Engineer: The target is the ribonuclease P protein component from Candidatus Cloacimonadota.

Its sequence: MIRWITSHREYVEFSKCRRSVKSKHFKALLLPDAQAPAVGITISKKVANAVGRNLLKRRMKAWLRASAAFLPNQLKMNIIARTGAADLNWQQLSDELEGLVKCIKQQEL

The starting nanobody, numbered sequentially along the chain: QVQLVETGGGLVQAGGSLRLSCAASGRAISELVVAWFRQAPGTEREFVALILGKYLTHYADSVKGRFVISRDNDKNMAYLQMNSLKSEDTAIYYCGAVDLFRGNYADPLEGAEYWGQGTQVTVSS

In silico complex, binder last:
């Protein structure tokens, strides 16, 4: 089960993060967390308008819920959308998130 | 509507191997999370293996290192290669799927939205 990061305070913790994993359209910032796997999603106004950001966030949440078994138990992450992310179709988004998670698993703290 | 059909079950001696197949129809398997479950008599259905996409795989501890889940998107098939079989692996094996394309949110470790009818695997000593 994923814990969703929702508080501003917890998102601010990532501002000093030095550990990350990147794909073409996403960057995942990684911090230690002794609790259940935890995920935040950040999509700035520079990436898409409000409709586009909401759609992208909904698609990412669906994929990430299904991927809970692959997320490290002792990490929390903030997945930041980069320019072009909102233009990906479902297959492109799914492939890119799969690659991101695979890299995260290979870099276990 | 997704339909799943398992094949490849049968009787095998302990230490042997068997490969189960799951044929999907109604949707492209690339849009699904595919999992295998099993149920022995008198027990609850238990998780065996899960594949998300091409390469993200997860296994129950009891089968880790012995079973390999895979998929072939071109054939719309998923597979469970079962090696070093033990008598405790005897069960009906079910292929299950969760539809990611439509945004469904079932936890594939707990169950599936779509199920096959199951295929019997019996491991003799």
């Amino acid at each position: 089960m994923i814990r969703w990061i929702t508080s501003h305070r917890e998102y601010v913790e990532f501002s000093k993060c030095r550990r990350s994993v990147k794909s073409k359209h996403f960057k995942a910032l990684l911090l230690p967390d002794a609790q259940a796997p935890a995920v935040g999603i950040t999509i700035s106004k520079k990436v898409a308008n409000a409709v586009g950001r909401n759609l992208l966030k909904r698609r990412m949440k669906a994929w990430l819920r299904a991927s809970a078994a692959f997320l490290p138990n002792q990490l929390k992450m903030n997945i930041i959308a980069r320019t072009g992310a909102a233009d990906l179709n479902w297959q492109q988004l799914s492939d890119e998130l799969e690659g991101l998670v695979k890299c995260i698993k290979q870099q276990e703290l | 509507q997704v339909q799943l059909v398992e094949t490849g079950g049968g009787l095998v001696q302990a230490g042997g191997s068997l490969r189960l197949s799951c044929a999907a129809s109604g949707r492209a398997i690339s849009e699904l999370v595919v999992a295998w479950f099993r149920q022995a008599p008198g027990t609850e259905r238990e998780f065996v293996a899960l594949i998300l996409g091409k390469y993200l795989t997860h296994y129950a501890d009891s089968v880790k290192g012995r079973f390999v889940i895979s998929r072939d998107n071109d054939k719309n098939m998923a597979y469970l290669q079962m090696n070093s079989l033990k008598s405790e692996d005897t069960a009906i094996y079910y292929c299950g799927a969760v539809d990611l394309f439509r945004g469904n949110y079932a936890d594939p470790l707990e169950g599936a939205e779509y199920w096959g009818q199951g295929t019997q695997v019996t491991v003799s000593s």

Analyst: Every structure and every change in binding here is a prediction, not a measurement.

Engineer: The first round mutates the binder's leucine 56 to proline and leucine 109 to threonine. Leu56, in CDR2, rests against the target's Trp63, Phe70 and Glu98, and Leu109, in CDR3, against its Ala69. What happens?

Analyst: Predicted binding is sharply reduced, and no reliable complex emerges. Proline restricts the backbone and threonine offers less nonpolar surface, so either could be responsible. The starting design remains the incumbent, our best so far.

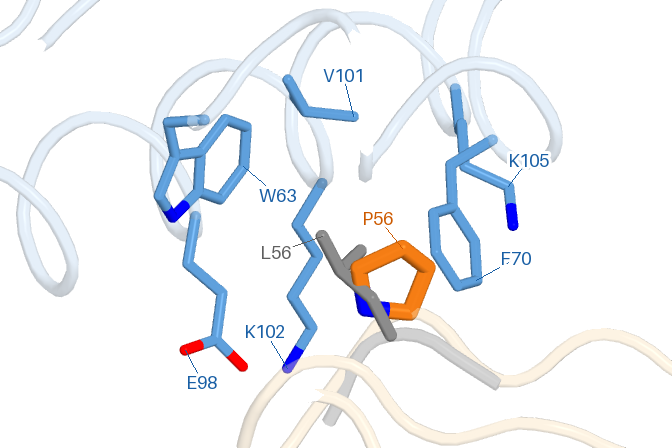
Leucine 56 to proline near the target's Trp63, Phe70 and Glu98, with the old side chain gray, the new one orange and target residues blue. Throughout, dashed lines are the polar contacts of just the one model drawn; only those that persist from model to model count as bonds in the text.

Engineer: What about leucine 100 to aspartate with tyrosine 105 to tryptophan? In CDR3, Leu100 touches the target's Ala66 and Trp90, while Tyr105 lies against its Arg65.

Analyst: Predicted affinity decreases steeply, leaving no trustworthy binding mode. Placing a charge against a nonpolar patch is plausibly costly, though the larger ring may contribute too.

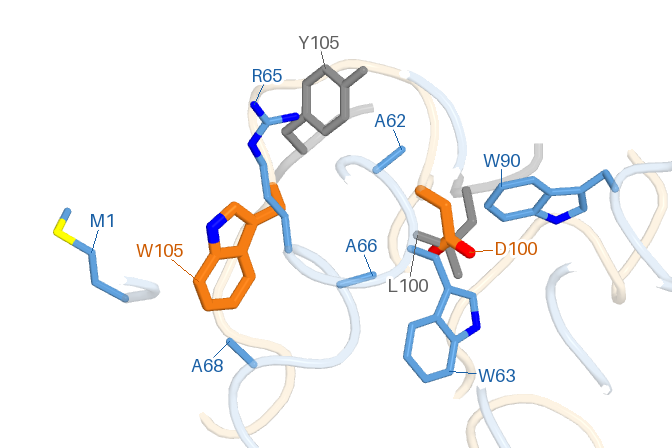
Leucine 100 to aspartate and tyrosine 105 to tryptophan, with the target's Arg65, Ala66 and Trp90.

Engineer: Next is leucine 52 to threonine with leucine 56 to phenylalanine. Both CDR2 leucines contact the target's Trp63 and Phe70; Leu52 also meets Ser67, and Leu56 meets Glu98.

Analyst: This is a far poorer predicted binder, with an uncertain placement. One side chain shrinks while its neighbor grows, which may spoil their joint fit against the target's aromatic rings.

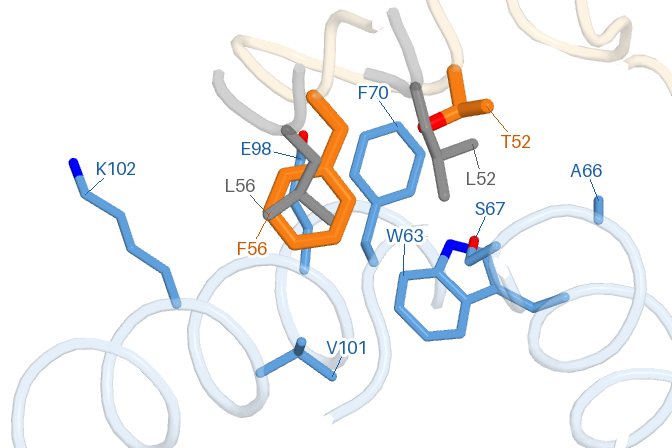
Leucine 52 to threonine and leucine 56 to phenylalanine, around the target's Trp63, Ser67 and Phe70.

Engineer: And leucine 100 to isoleucine, at the position facing the target's Ala66 and Trp90?

Analyst: Predicted binding is improved, making this the incumbent. Ile100 keeps both contacts and reaches the target's Ala62, as the binder's Phe101 now does, although its His58 loses the target's Ala69. Isoleucine is just as nonpolar but branches closer to the backbone, a shape that seems to suit this patch.

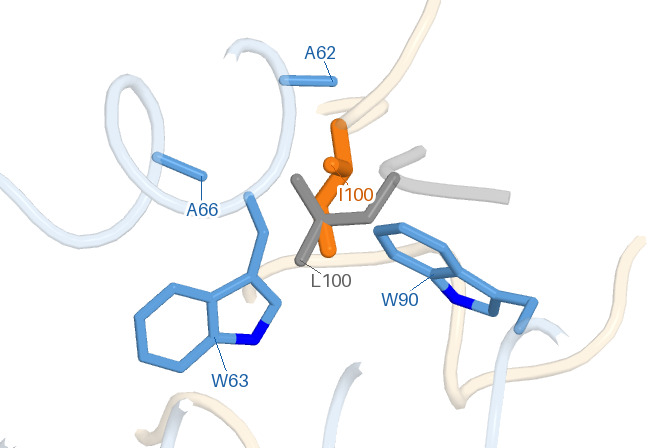
Leucine 100 to isoleucine beside the target's Ala62, Ala66 and Trp90.

Engineer: Now glutamate 31 to aspartate and leucine 52 to glutamate. Glu31, in CDR1, grazes the target's Trp90, and Leu52 sits among its Trp63, Ser67 and Phe70.

Analyst: Predicted affinity decreases greatly, and the complex cannot be placed with confidence. I suspect the carboxylate at 52, which would have to shed water beside aromatic rings, but the pair doesn't isolate it.

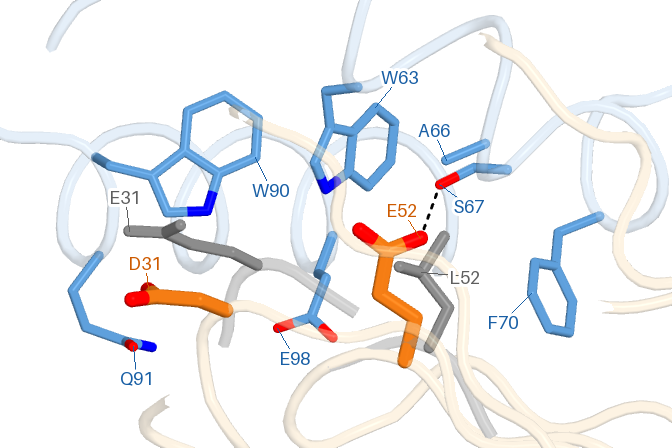
Glutamate 31 to aspartate and leucine 52 to glutamate, with the target's Trp63, Phe70 and Trp90.

Engineer: How does phenylalanine 101 to alanine fare? That CDR3 ring touches the target's Ala62 and Trp90.

Analyst: Predicted binding is essentially unchanged, so the incumbent stays. Ala101 still touches Trp90, but both it and the binder's Ile100 lose Ala62. Those contacts appear dispensable in this design.

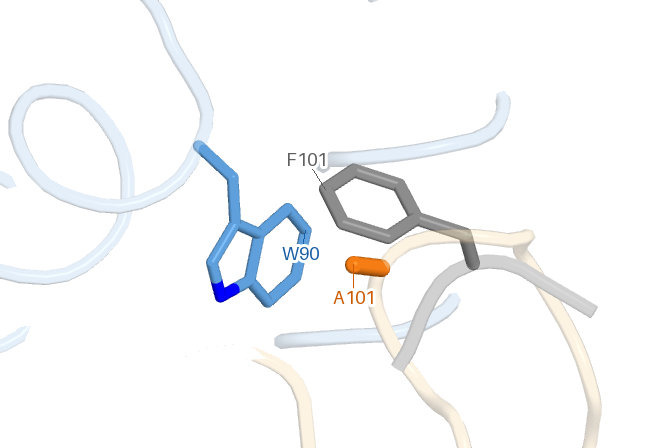
Phenylalanine 101 to alanine next to the target's Trp90.

Engineer: Take leucine 50 to tyrosine with glycine 53 to threonine, both in CDR2. Leu50 leans on the target's Phe70, and Gly53 only brushes its Glu98.

Analyst: The result is a much poorer predicted binder with no dependable pose. Both mutations add bulk, so crowding is possible, and replacing glycine may also strain the loop.

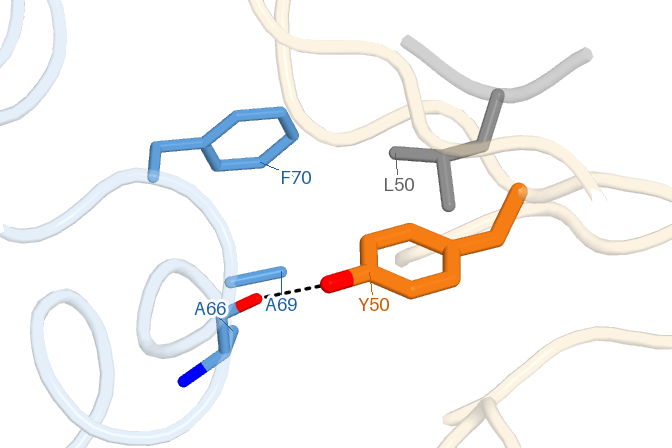
Leucine 50 to tyrosine near the target's Ala66, Ala69 and Phe70.

Engineer: What does alanine 106 to valine do? Ala106 is in CDR3 and has no consistent contact with the target.

Analyst: It leaves predicted binding about unchanged, and isn't kept. Valine makes no lasting contact either, so its extra carbons presumably have nothing to grip.

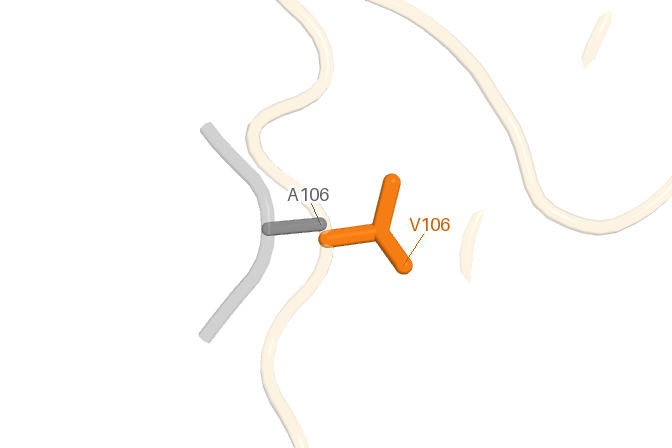
Alanine 106 to valine, with no target residue close enough to draw.

Engineer: Then leucine 56 to histidine. In the incumbent, Leu56 contacts the target's Trp63, Phe70, Glu98 and Val101, and makes a backbone hydrogen bond with Glu98.

Analyst: Predicted affinity decreases. His56 keeps the hydrogen bond and most neighbors but loses Val101, while the binder's Leu52 comes away from Trp63 and Phe70. A flat, more polar ring probably fits this site less well and disturbs the adjacent leucine.

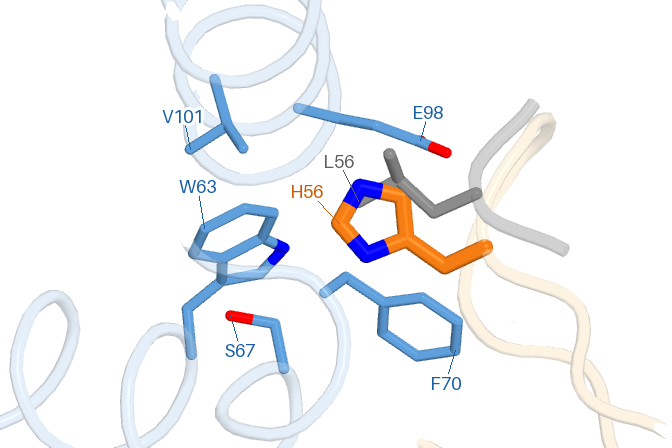
Leucine 56 to histidine among the target's Trp63, Phe70, Glu98 and Val101.

Engineer: Next door is tyrosine 55 to threonine. Tyr55 has a backbone hydrogen bond to the target's Glu98.

Analyst: Predicted binding is roughly unchanged, and the incumbent stands. Thr55 retains that bond, adds hydrogen bonds to the target's Glu98 and Lys102, and touches Lys102, as the binder's Leu56 now does. The new bonds may merely replace bonds to water.

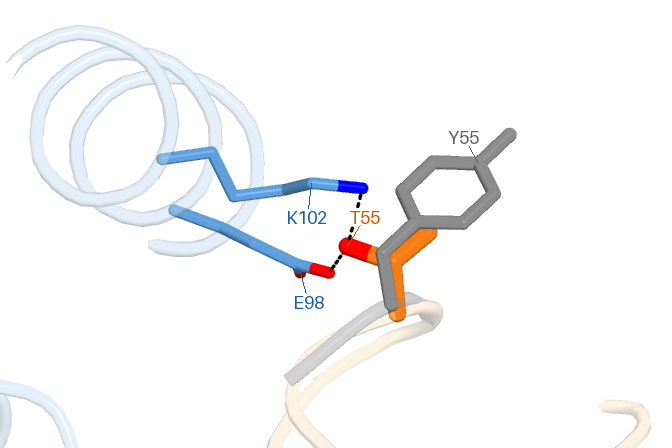
Tyrosine 55 to threonine, with the target's Glu98 and Lys102.

Engineer: Suppose we combine glutamate 31 to isoleucine with tyrosine 105 to tryptophan. Glu31 skims the target's Trp90, and Tyr105 rests on its Arg65.

Analyst: That makes a poorer predicted binder. Ile31 settles against Trp90, and Trp105 covers the target's Ala66 as well as Arg65, so the contacts don't explain the decline. A pose does survive with Trp105, which hints that Asp100 is the greater problem in round two.

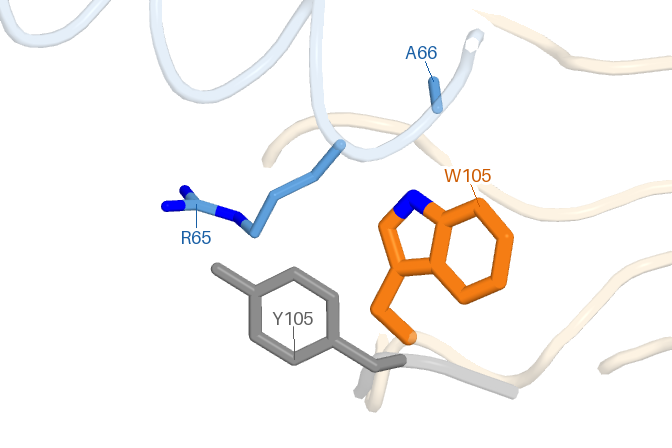
Tyrosine 105 to tryptophan beside the target's Arg65 and Ala66.

Engineer: What about leucine 52 to proline alone, in the site formed by the target's Trp63, Ser67 and Phe70?

Analyst: Predicted binding is drastically reduced, with no credible docked arrangement. Proline may distort the backbone, but it also shares something with the threonine and glutamate variants: all lack leucine's long, nonpolar side chain, which this site probably needs.

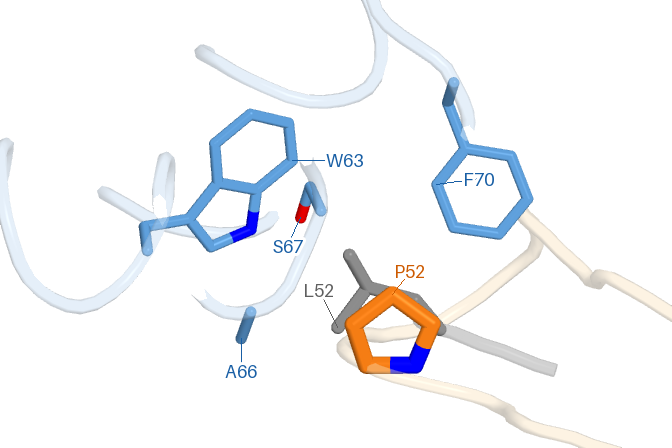
Leucine 52 to proline, with the target's Trp63, Ser67 and Phe70.

Engineer: This round has histidine 58 to lysine. His58, in CDR2, currently touches the target's Phe70.

Analyst: Predicted affinity increases, and Lys58 joins Ile100 in the new incumbent. It holds Phe70 and recovers the target's Ala69. No salt bridge appears, so the benefit likely comes from lysine's flexible hydrocarbon stem lying across both residues.

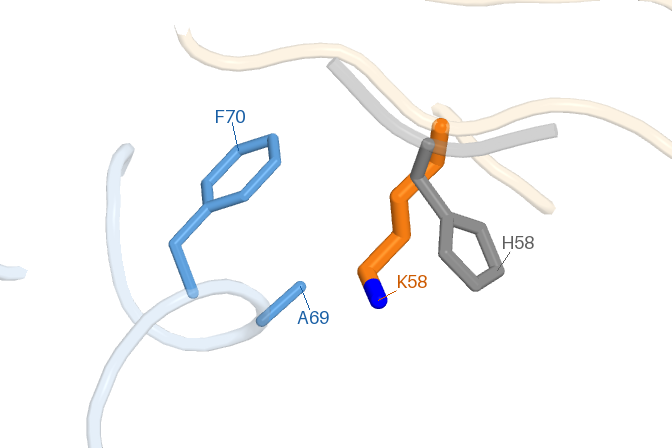
Histidine 58 to lysine by the target's Ala69 and Phe70.

Engineer: Phenylalanine 101 to alanine returns, now with the binder's Lys58 present. Phe101 still contacts the target's Ala62 and Trp90.

Analyst: This time predicted binding is reduced, so Phe101 stays. As before, Ala101 keeps Trp90, while it and the binder's Ile100 lose Ala62. The contacts don't explain the different outcome, but a mutation that looks neutral in one design need not be in another.

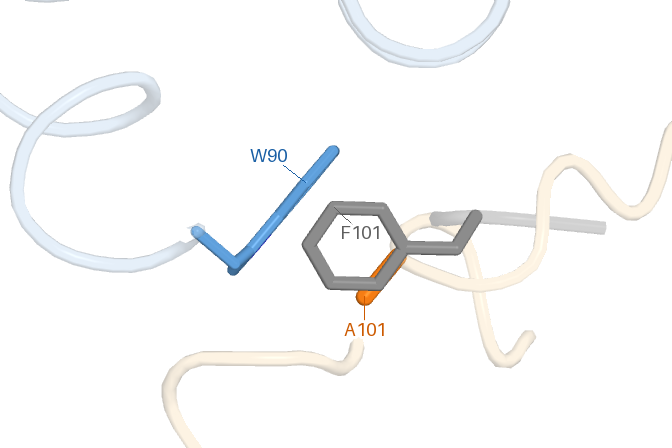
Phenylalanine 101 to alanine in the Lys58 design, beside the target's Trp90.

Engineer: How about tyrosine 55 to aspartate with threonine 57 to lysine? Tyr55 lies against the target's Glu98 and has the backbone hydrogen bond to it; Thr57 scarcely reaches its Phe70.

Analyst: The pair gives a better predicted binder and becomes the incumbent. Asp55 keeps the backbone bond and nestles against the target's Lys102, forming a salt bridge, while Lys57 stays marginal to Phe70. The bridge may outweigh Asp55's closeness to the like-charged Glu98, and offers a charge pairing that threonine cannot. Still, neither mutation is tested alone, so the credit is unresolved.

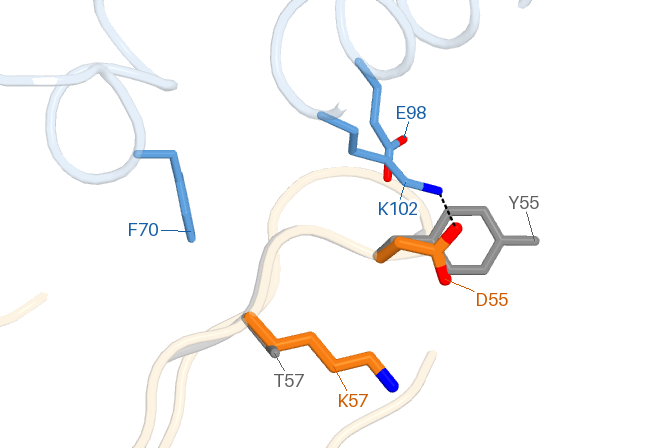
Tyrosine 55 to aspartate and threonine 57 to lysine, with the target's Phe70, Glu98 and Lys102.

Engineer: And glutamate 31 to aspartate with asparagine 104 to glutamate? Glu31 has only a glancing contact with the target's Trp90, and Asn104, in CDR3, has no stable partner on the target.

Analyst: Predicted affinity decreases, so both are dropped. Asp31 hydrogen-bonds to Trp90, and Glu104 remains unengaged. The binder's Phe101 gains the target's Arg59, but its Lys58 loses Ala69. That loss may matter, though it can't be assigned to either mutation.

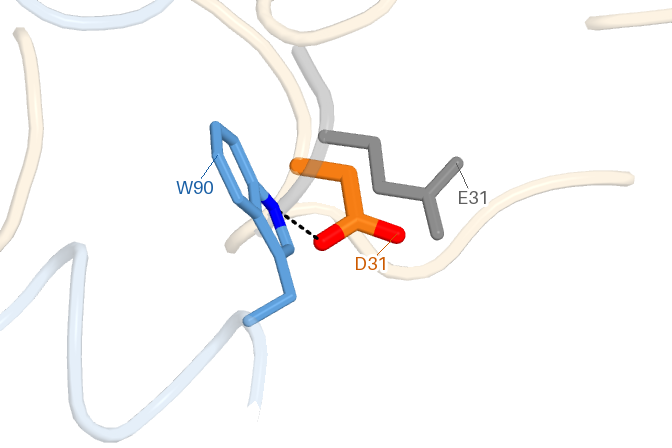
Glutamate 31 to aspartate next to the target's Trp90.

Engineer: Which design is best overall?

Analyst: The one carrying leucine 100 to isoleucine, histidine 58 to lysine, tyrosine 55 to aspartate and threonine 57 to lysine. It is a far better predicted binder than the start, with a confidently modelled interface.

Its sequence: QVQLVETGGGLVQAGGSLRLSCAASGRAISELVVAWFRQAPGTEREFVALILGKDLKKYADSVKGRFVISRDNDKNMAYLQMNSLKSEDTAIYYCGAVDIFRGNYADPLEGAEYWGQGTQVTVSS

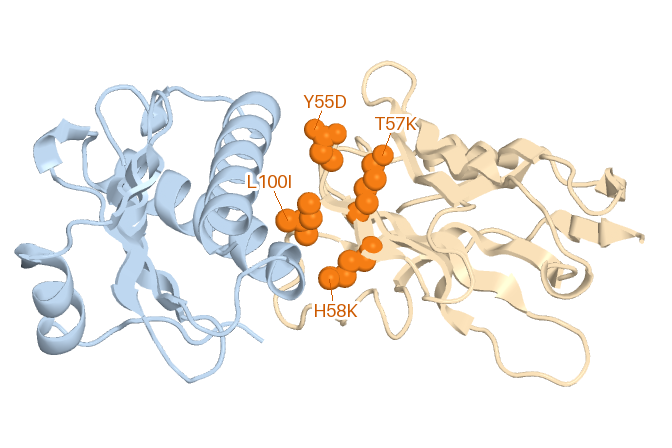
The whole final complex, with the target pale blue, the binder pale orange and the side chains that differ from the start as orange spheres.

Engineer: So what does this target want from a binder?

Analyst: The predictions favor a close nonpolar fit to its helices. CDR2 covers the target's Trp63 and Phe70 with Leu52 and Leu56, supported by Leu50 at Phe70, while Lys58 spans Ala69 and Phe70. In CDR3, isoleucine is preferred at 100 and the ring at 101 is worth keeping, both facing the target's Ala62 and Trp90, with Tyr105 against its Arg65.

Polar contacts border these patches. The binder's backbone at 54 to 56 hydrogen-bonds to the target's Glu98, and at 100 and 102 to its Arg65. The predictions also favor Asp55, opposite the target's Lys102, together with Lys57.

They disfavor proline at 52 and histidine at 56. On the weaker evidence of paired mutations, also avoid acidic residues at 52 or 100, proline at 56, and extra bulk at 50, 53, 56 or 105. Added contacts alone are no guarantee of better predicted binding.